Engineer: The target is a VOC domain-containing protein from Actinomycetes: MCSVHVTDPASAHEFYTGKLGFETLVAMPEGMLFVVHAPGQDVGLLLEPSDPEIAEPYRAAVYERGLPAIVFGSDDLDADIARLREAGVSVVGDVMTDPSGRSVLIDDEHGNYVQLHESVS

The starting design is an 88-residue minibinder: GRLRAYPYPFPIFYQLGDDRVLLNIQEDADNVFFINVLFPNGDLYALQVFFPDGFDNPDAIIHVRIDGEFFEVRQSELEDFLRDWFNR

A model of the two together, with the target as the first chain:
């Protein structure tokens, strides 16, 4: 299980499924409970509302510094970038290369930068 | 392709020199760690640490990226390296 704080869990659910390609595990709008996962993966991603006293100040500080809130893996970064741009997702800056692989940031439209990382292996 | 989420350990407090920092860590299956480091003064950094040979050899060279800068570090010296970098 992992989580990311989002400004609006219901709208984020539409973004993460409709644009990023995650699938719904749990959608209980009345309880603000949304869990998604990658198809064929057992790791759940909880889309959390931001608590105004603790979580929201942290989320905002990370975003304002240009830092990723969360990292997702990619098996083919160029193909994923192309697909995401076609879907209207903002790809931020250039692809960065280092000994671990290649990475790029996207904006999730819900208060976060997200890093996509393609490993060398 | 399909994007993959990574499981999180929960955030931990860590003593780095004189500062008690909060680490938020992700690990992928290929020995790469993505770490956000929060200092008491509110400073935030994104680290990426790559262990190409796994964790069994403390003399192995690992790869660290901080703030756009890239470093090669002996695994056994990682903590001292981070302490020195953040105090520069």
């Amino acid at each position: 299980m992992c989580s990311v704080h989002v400004t609006d869990p219901a709208s984020a659910h539409e973004f993460y499924t409709g644009k990023l390609g995650f699938e719904t595990l749990v959608a209980m709008p009345e309880g603000m409970l949304f869990v998604v996962h990658a198809p064929g993966q057992d790791v759940g991603l909880l889309l959390e509302p931001s608590d105004p006293e603790i979580a929201e100040p942290y989320r905002a500080a990370v975003y304002e510094r240009g830092l990723p809130a969360i990292v997702f893996g990619s098996d083919d970064l160029d193909a994923d970038i192309a697909r995401l741009r076609e879907a209207g997702v903002s790809v931020v800056g250039d692809v960065m290369t280092d000994p671990s692989g290649r990475s790029v940031l996207i904006d999730d439209e819900h208060g976060n930068y997200v890093q996509l990382h393609e490993s060398v292996s | 392709g399909r994007l993959r989420a990574y499981p999180y350990p929960f955030p931990i407090f860590y003593q780095l020199g004189d500062d008690r920092v909060l680490l938020n860590i992700q690990e992928d299956a290929d020995n790469v760690f993505f770490i956000n480091v929060l200092f008491p003064n509110g400073d935030l950094y994104a680290l990426q640490v790559f262990f190409p040979d796994g964790f069994d050899n403390p003399d192995a060279i690992i790869h660290v990226r901080i703030d756009g800068e890239f470093f090669e570090v002996r695994q056994s010296e990682l903590e001292d390296f981070l302490r020195d970098w953040f105090n520069r």

Where do they meet?

Analyst: The binder's N-terminal loop runs along the target strand bearing Val71, Phe72 and Gly73. Its sheet faces the target helix around Tyr58 and the loops around Leu67 and Pro99. All structures and binding effects here are predicted from modelled interfaces, not measured. Each round mutates the current lead, the best binder so far, and is compared with it.

Engineer: What's the verdict on L3K?

Analyst: Unfavourable, with much weaker predicted binding. Leu3, in the binder's N-terminal loop, nestles against target Phe72, Asp80 and Leu116. The variant has no reliable pose, but lysine's charge probably suits this largely nonpolar spot poorly.

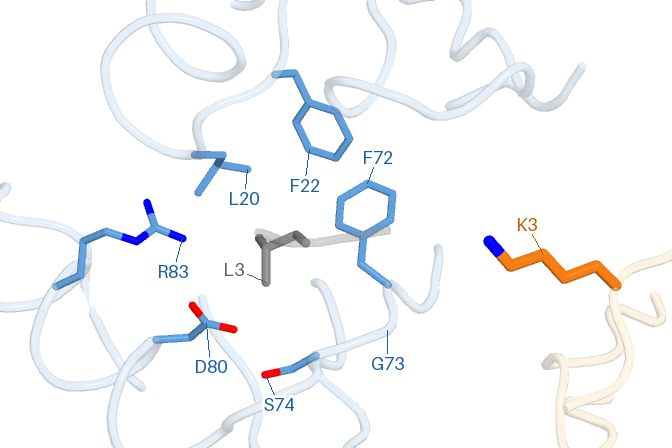
L3K laid onto the earlier pose, with the old side chain gray, the new one orange, and target residues including Phe72 and Asp80 blue. Each close-up shows one of several predicted models, with close polar atoms joined by dashes; some don't hold up in repeat predictions, and the text doesn't count them.

Engineer: After the F34I mutation, does binding go down?

Analyst: Yes, it is predicted to fall sharply. On binder strand 3, Phe34 lies against target Val71 and His117. The variant cannot be placed confidently; isoleucine is also hydrophobic, so the ring's shape and reach may matter.

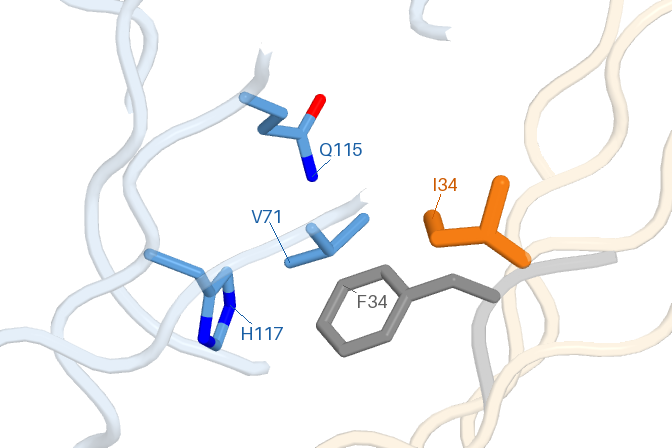
F34I beside target Val71, Gln115 and His117.

Engineer: How does D43L+Q48G compare with the current lead?

Analyst: It probably underperforms. On binder strand 4, Asp43 only grazes target Arg65, while Gln48 hydrogen-bonds to target Asp98 and Ser100. Glycine cannot supply side-chain bonds, but the new pose is uncertain and neither mutation is isolated.

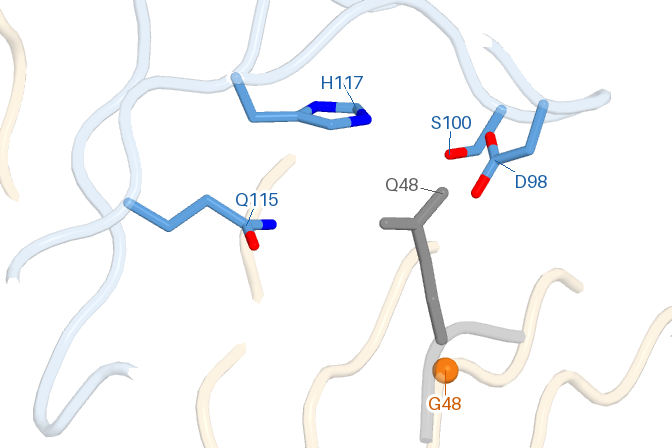
Q48G beside target Asp98 and Ser100.

Engineer: Is G1Y favourable or unfavourable?

Analyst: Strongly unfavourable in the prediction. The backbone of binder Gly1 hydrogen-bonds to target Asp80 and Arg83. A bulky ring might crowd that helix, though there is no dependable pose to confirm it.

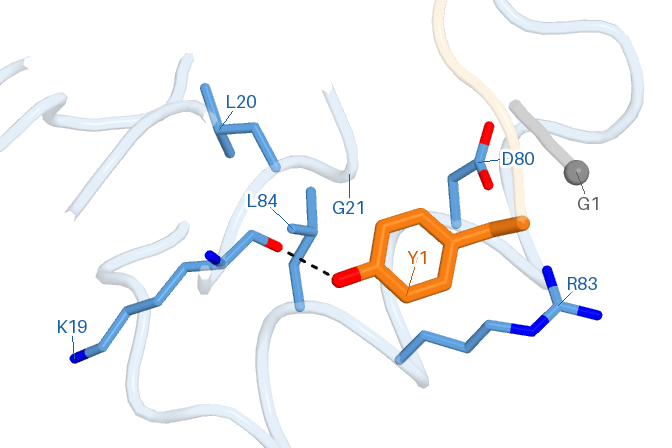
G1Y near target Leu20, Asp80 and Arg83.

Engineer: What's the verdict on D43L+F50D?

Analyst: Unfavourable: computed binding is far weaker, with no clear pose. Binder Asp43 is peripheral, whereas Phe50, also on strand 4, covers target Pro99 and Ser100. Losing a ring against proline plausibly hurts, although both mutations could contribute.

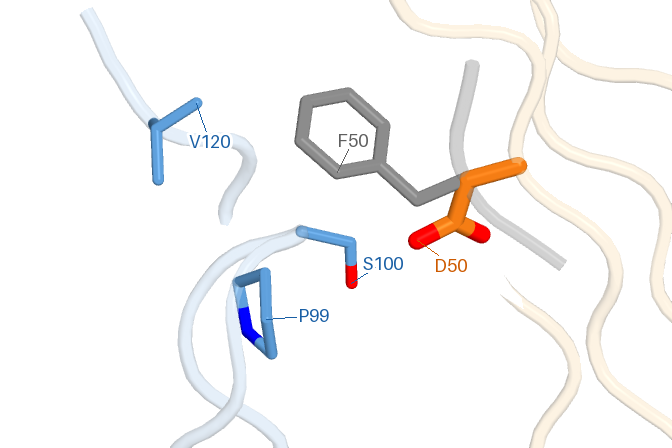
F50D beside target Pro99, Ser100 and Val120.

Engineer: Does binding drop after Q48Y?

Analyst: Yes, it is predicted to drop. The new contacts are unresolved, but a rigid tyrosine may be unable to reproduce glutamine's hydrogen bonds to target Asp98 and Ser100.

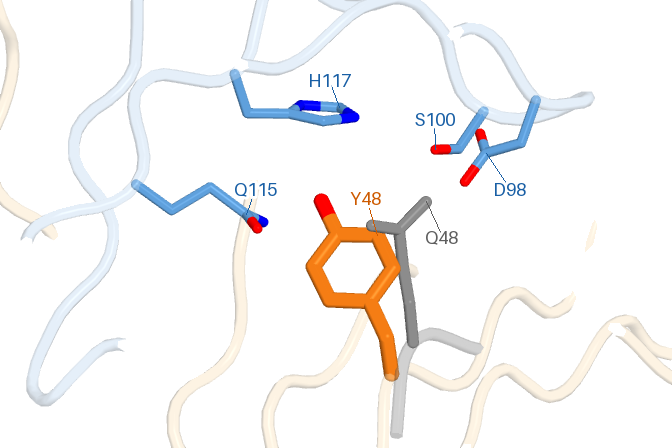
Q48Y near target Asp98, Ser100 and Gln115.

Engineer: Evaluate R2V against the current lead.

Analyst: It probably matches the lead, which stays. Valine loses binder Arg2's hydrogen bond to the target Gly21 backbone but still touches target Pro39, and binder Arg4 picks up target Gln41. That bond appears dispensable.

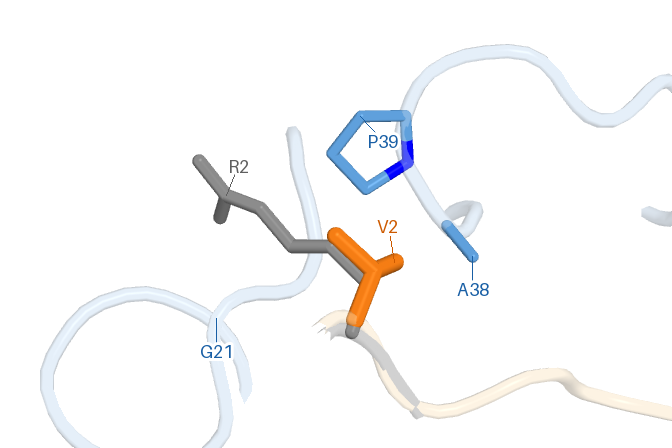
R2V beside target Gly21, Ala38 and Pro39.

Engineer: State whether F50H is favourable or unfavourable.

Analyst: Unfavourable, as modelled. Histidine keeps a ring but is smaller and more polar, so it may cover target Pro99 and Ser100 less well. Its placement is uncertain.

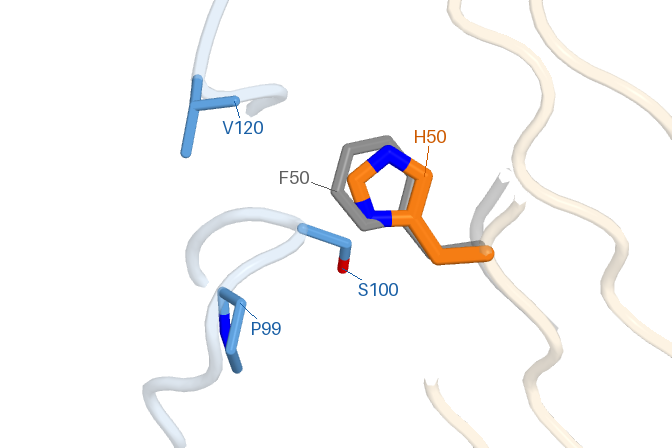
F50H beside target Pro99 and Ser100.

Engineer: What's the verdict on L44D+Y45M?

Analyst: Unfavourable, with a large predicted loss. On binder strand 4, Leu44 rests against target Ala61, Val62 and Arg65, while Tyr45 just brushes target Leu67. Burying a carboxylate against that helix is probably costly, but paired mutations and an unsettled pose leave the cause open.

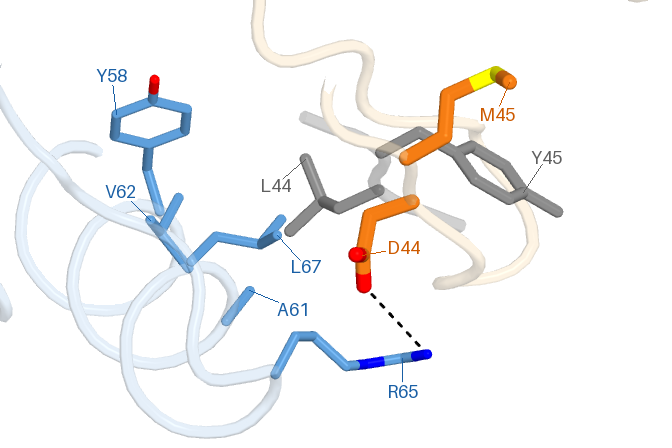
L44D+Y45M near target Ala61, Val62, Arg65 and Leu67.

Engineer: After V32F+D43R, does binding go down?

Analyst: Yes, steeply in the prediction, and no trustworthy pose emerges. Val32, on binder strand 3, fits against target Ser100 and His117. Phenylalanine may overfill that space, or the binder's new Arg43 may repel target Arg65.

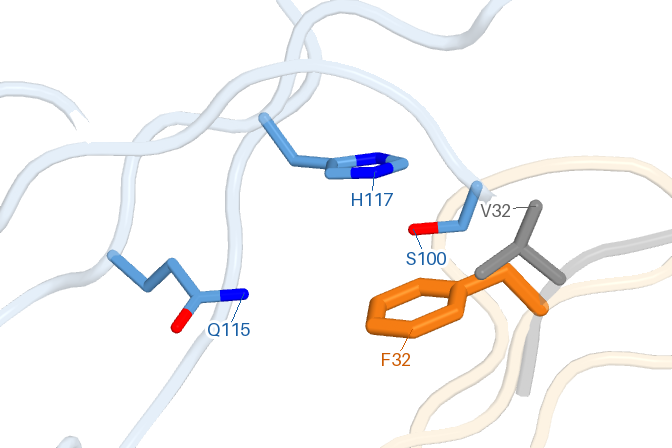
V32F beside target Ser100, Gln115 and His117.

Engineer: How does A29E compare with the current lead?

Analyst: It probably outperforms it by a wide margin, and becomes the lead. Neither residue at this binder loop position contacts the target consistently. Elsewhere, binder Asn24 gains a hydrogen bond to target Tyr58, and binder Tyr6 loses one to target Gly73. These contacts don't explain so large a gain.

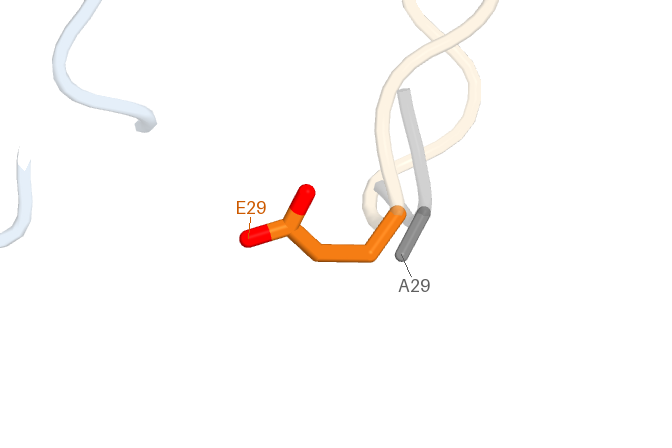
A29E, with no target residue close enough to be drawn.

Engineer: Is H63R favourable or unfavourable?

Analyst: Predicted to be very unfavourable. His63, on binder strand 5, sits against target Pro99. A long, charged arginine may replace that compact ring poorly, though its contacts cannot be assigned.

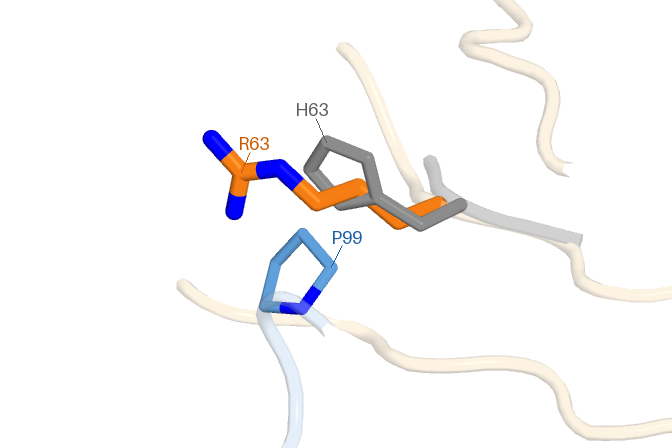
H63R beside target Pro99.

Engineer: What's the verdict on F70K?

Analyst: Unfavourable, with weaker predicted binding. Phe70, on binder strand 6, has no persistent target contact, whereas lysine touches target Asp98 and hydrogen-bonds to the target Thr97 backbone. The added contacts leave the loss unexplained.

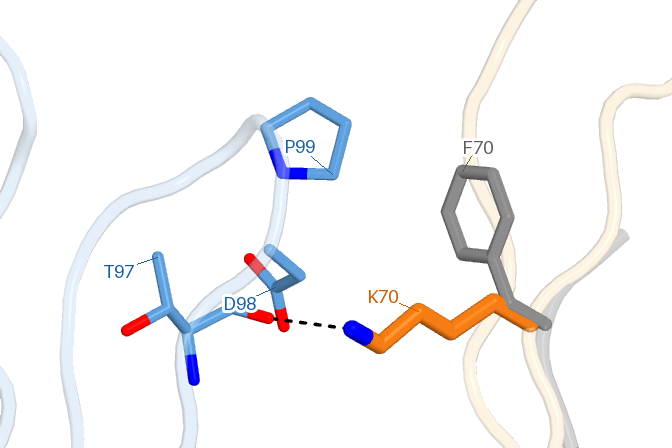
F70K beside target Thr97, Asp98 and Pro99.

Engineer: Does binding fall after A5I+A46Y?

Analyst: No, predicted binding rises, and both mutations join the lead. In the binder's loop, Ile5 keeps alanine's backbone bond to target Gln41 and contact with Phe72, and adds target Phe22, His37 and Val43. On strand 4, binder Tyr46 retains target Leu67, reaches Pro68 and hydrogen-bonds to Gln115. Other contacts shift, with binder Gln48 losing its bond to target Asp98. Both larger residues plausibly fill spare room, but this round cannot divide the credit.

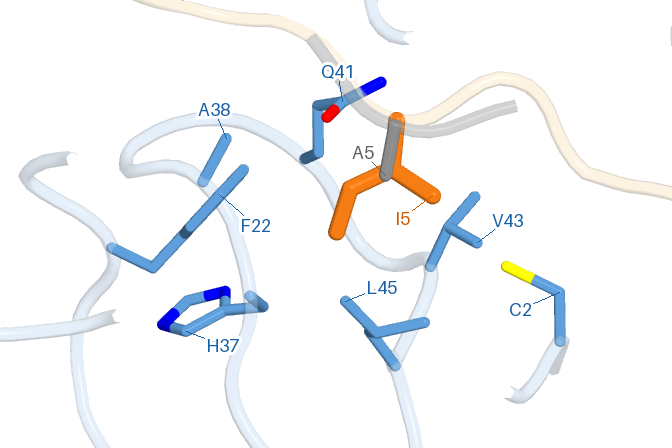
A5I among target Phe22, His37, Gln41 and Val43.

Engineer: Evaluate Y46F against the current lead.

Analyst: It probably outperforms the lead and is carried forward. Binder Phe46 gives up the hydrogen bond but lies against target Val71 and Gln115 as well as Leu67 and Pro68. Binder Gln48 also regains its bond to target Asp98. This mostly nonpolar patch seems to prefer the ring without its hydroxyl.

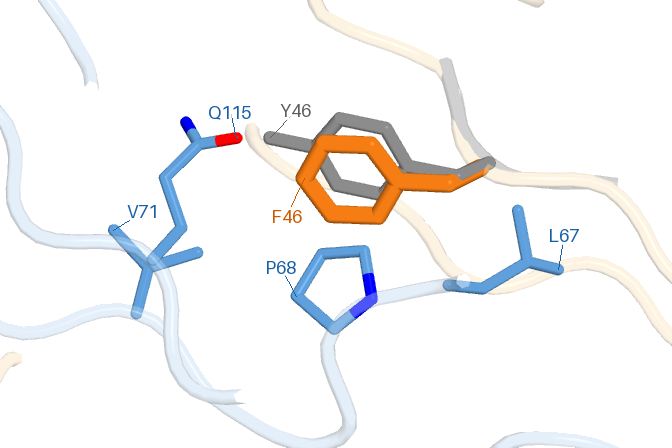
Y46F among target Leu67, Pro68, Val71 and Gln115.

Engineer: State whether F46E+F70M is favourable or unfavourable.

Analyst: Strongly unfavourable, as computed. Binder Glu46 keeps target Leu67 and Pro68 but loses Val71 and Gln115. Binder Met70 touches target Asp98 and Pro99, as Phe70 does in the current lead. Charge in a nonpolar patch is the likelier cause, though neither mutation is tested alone.

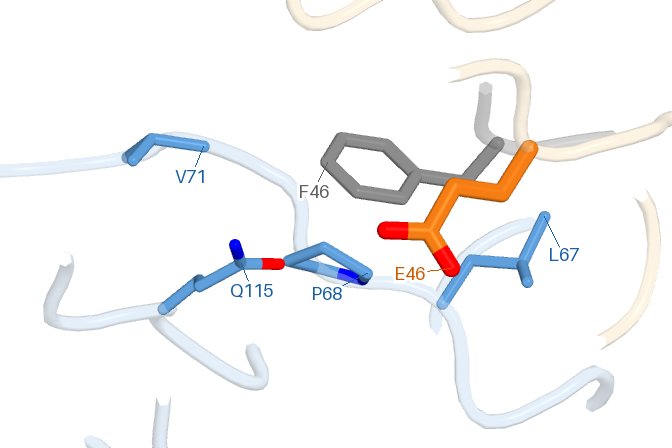
F46E among target Leu67, Pro68, Val71 and Gln115.

Engineer: What's the verdict on Y8F?

Analyst: Neutral. Predicted binding is about unchanged, so the binder's loop keeps Tyr8. Both rings touch target Cys2, and phenylalanine trades a hydrogen bond to the target Ser3 backbone for contact with target Ile70, apparently an even exchange.

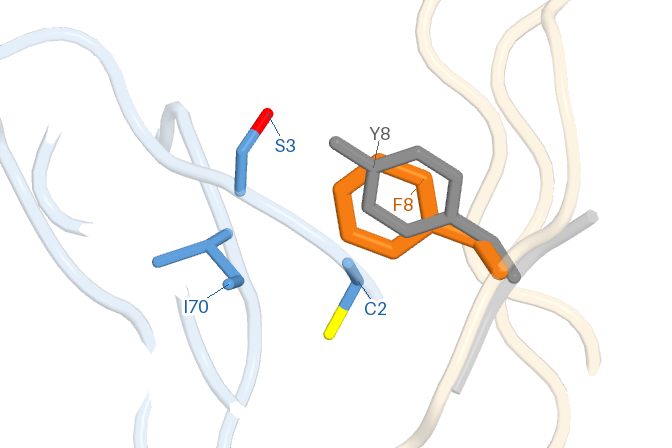
Y8F beside target Cys2, Ser3 and Ile70.

Engineer: After R2Q, does binding go down?

Analyst: No, it is predicted to stay roughly level, and the lead stands. Glutamine keeps arginine's contact with target Pro39 and adds Ala38, while binder Asp28 loses its hydrogen bond to target Ser119. Positive charge seems unnecessary here.

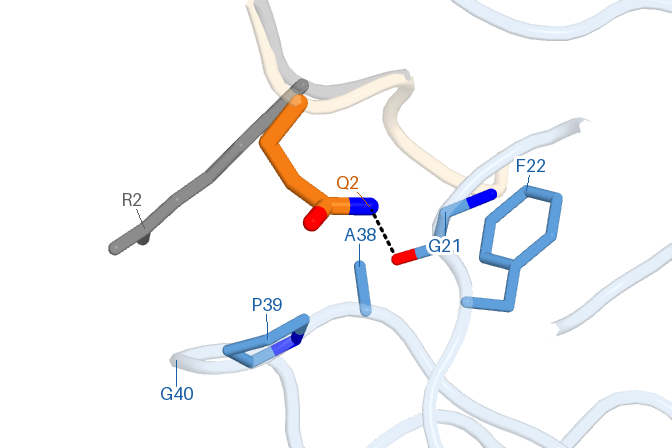
R2Q beside target Ala38 and Pro39.

Engineer: How does N24Y compare with the current lead?

Analyst: It probably matches it and is not kept. Asn24, on binder strand 2, now only skims target Tyr58. Tyrosine makes fuller contact with that ring, without a clear predicted benefit.

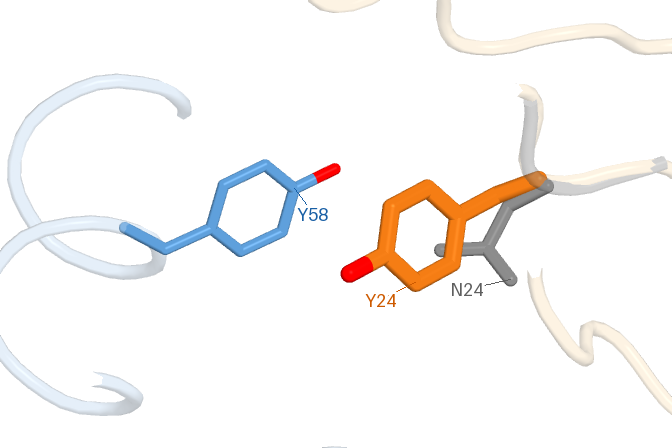
N24Y beside target Tyr58.

Engineer: Which design ranks best overall?

Analyst: The one carrying A5I+A29E+A46F, with a confidently modelled interface and far better predicted binding than the start: GRLRIYPYPFPIFYQLGDDRVLLNIQEDEDNVFFINVLFPNGDLYFLQVFFPDGFDNPDAIIHVRIDGEFFEVRQSELEDFLRDWFNR

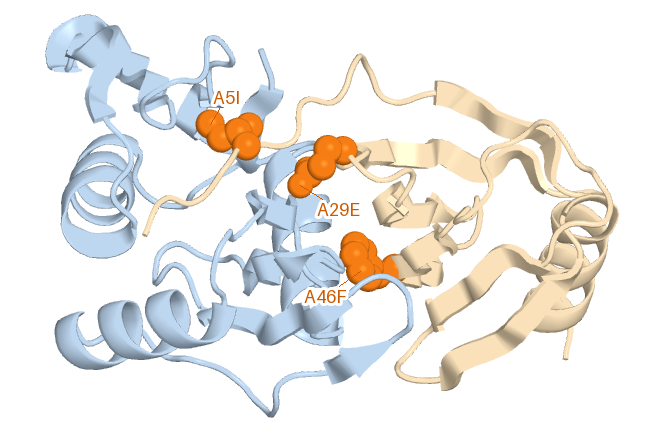
The whole final complex, with the target pale blue, the binder pale orange, and the side chains changed by A5I+A29E+A46F as orange spheres.

Engineer: What does this target want from a binder?

Analyst: The predictions favour well-fitted nonpolar side chains. In the binder's loop, Leu3 and Ile5 cover target Phe22 and Phe72. In its sheet, Phe34 meets target Val71 and His117, Phe46 meets target Leu67, Pro68 and Val71, and the Phe50 and His63 rings meet target Pro99. Binder Leu44 against the target helix and a compact binder Val32 also look worth keeping, though their evidence, like Ile5's, comes from paired mutations.

Among polar binder residues, the predictions favour Gln48, bonding to target Asp98, Ser100 and Gln115, and Glu29, for reasons the contacts don't reveal. Binder positions 2, 8 and 24 tolerate the substitutions tried. The modelled results argue against bulk at binder position 1, lysine at 3 or 70, arginine at 63, replacing phenylalanine at 34 or 50 and, less certainly, acids at 44 or 46.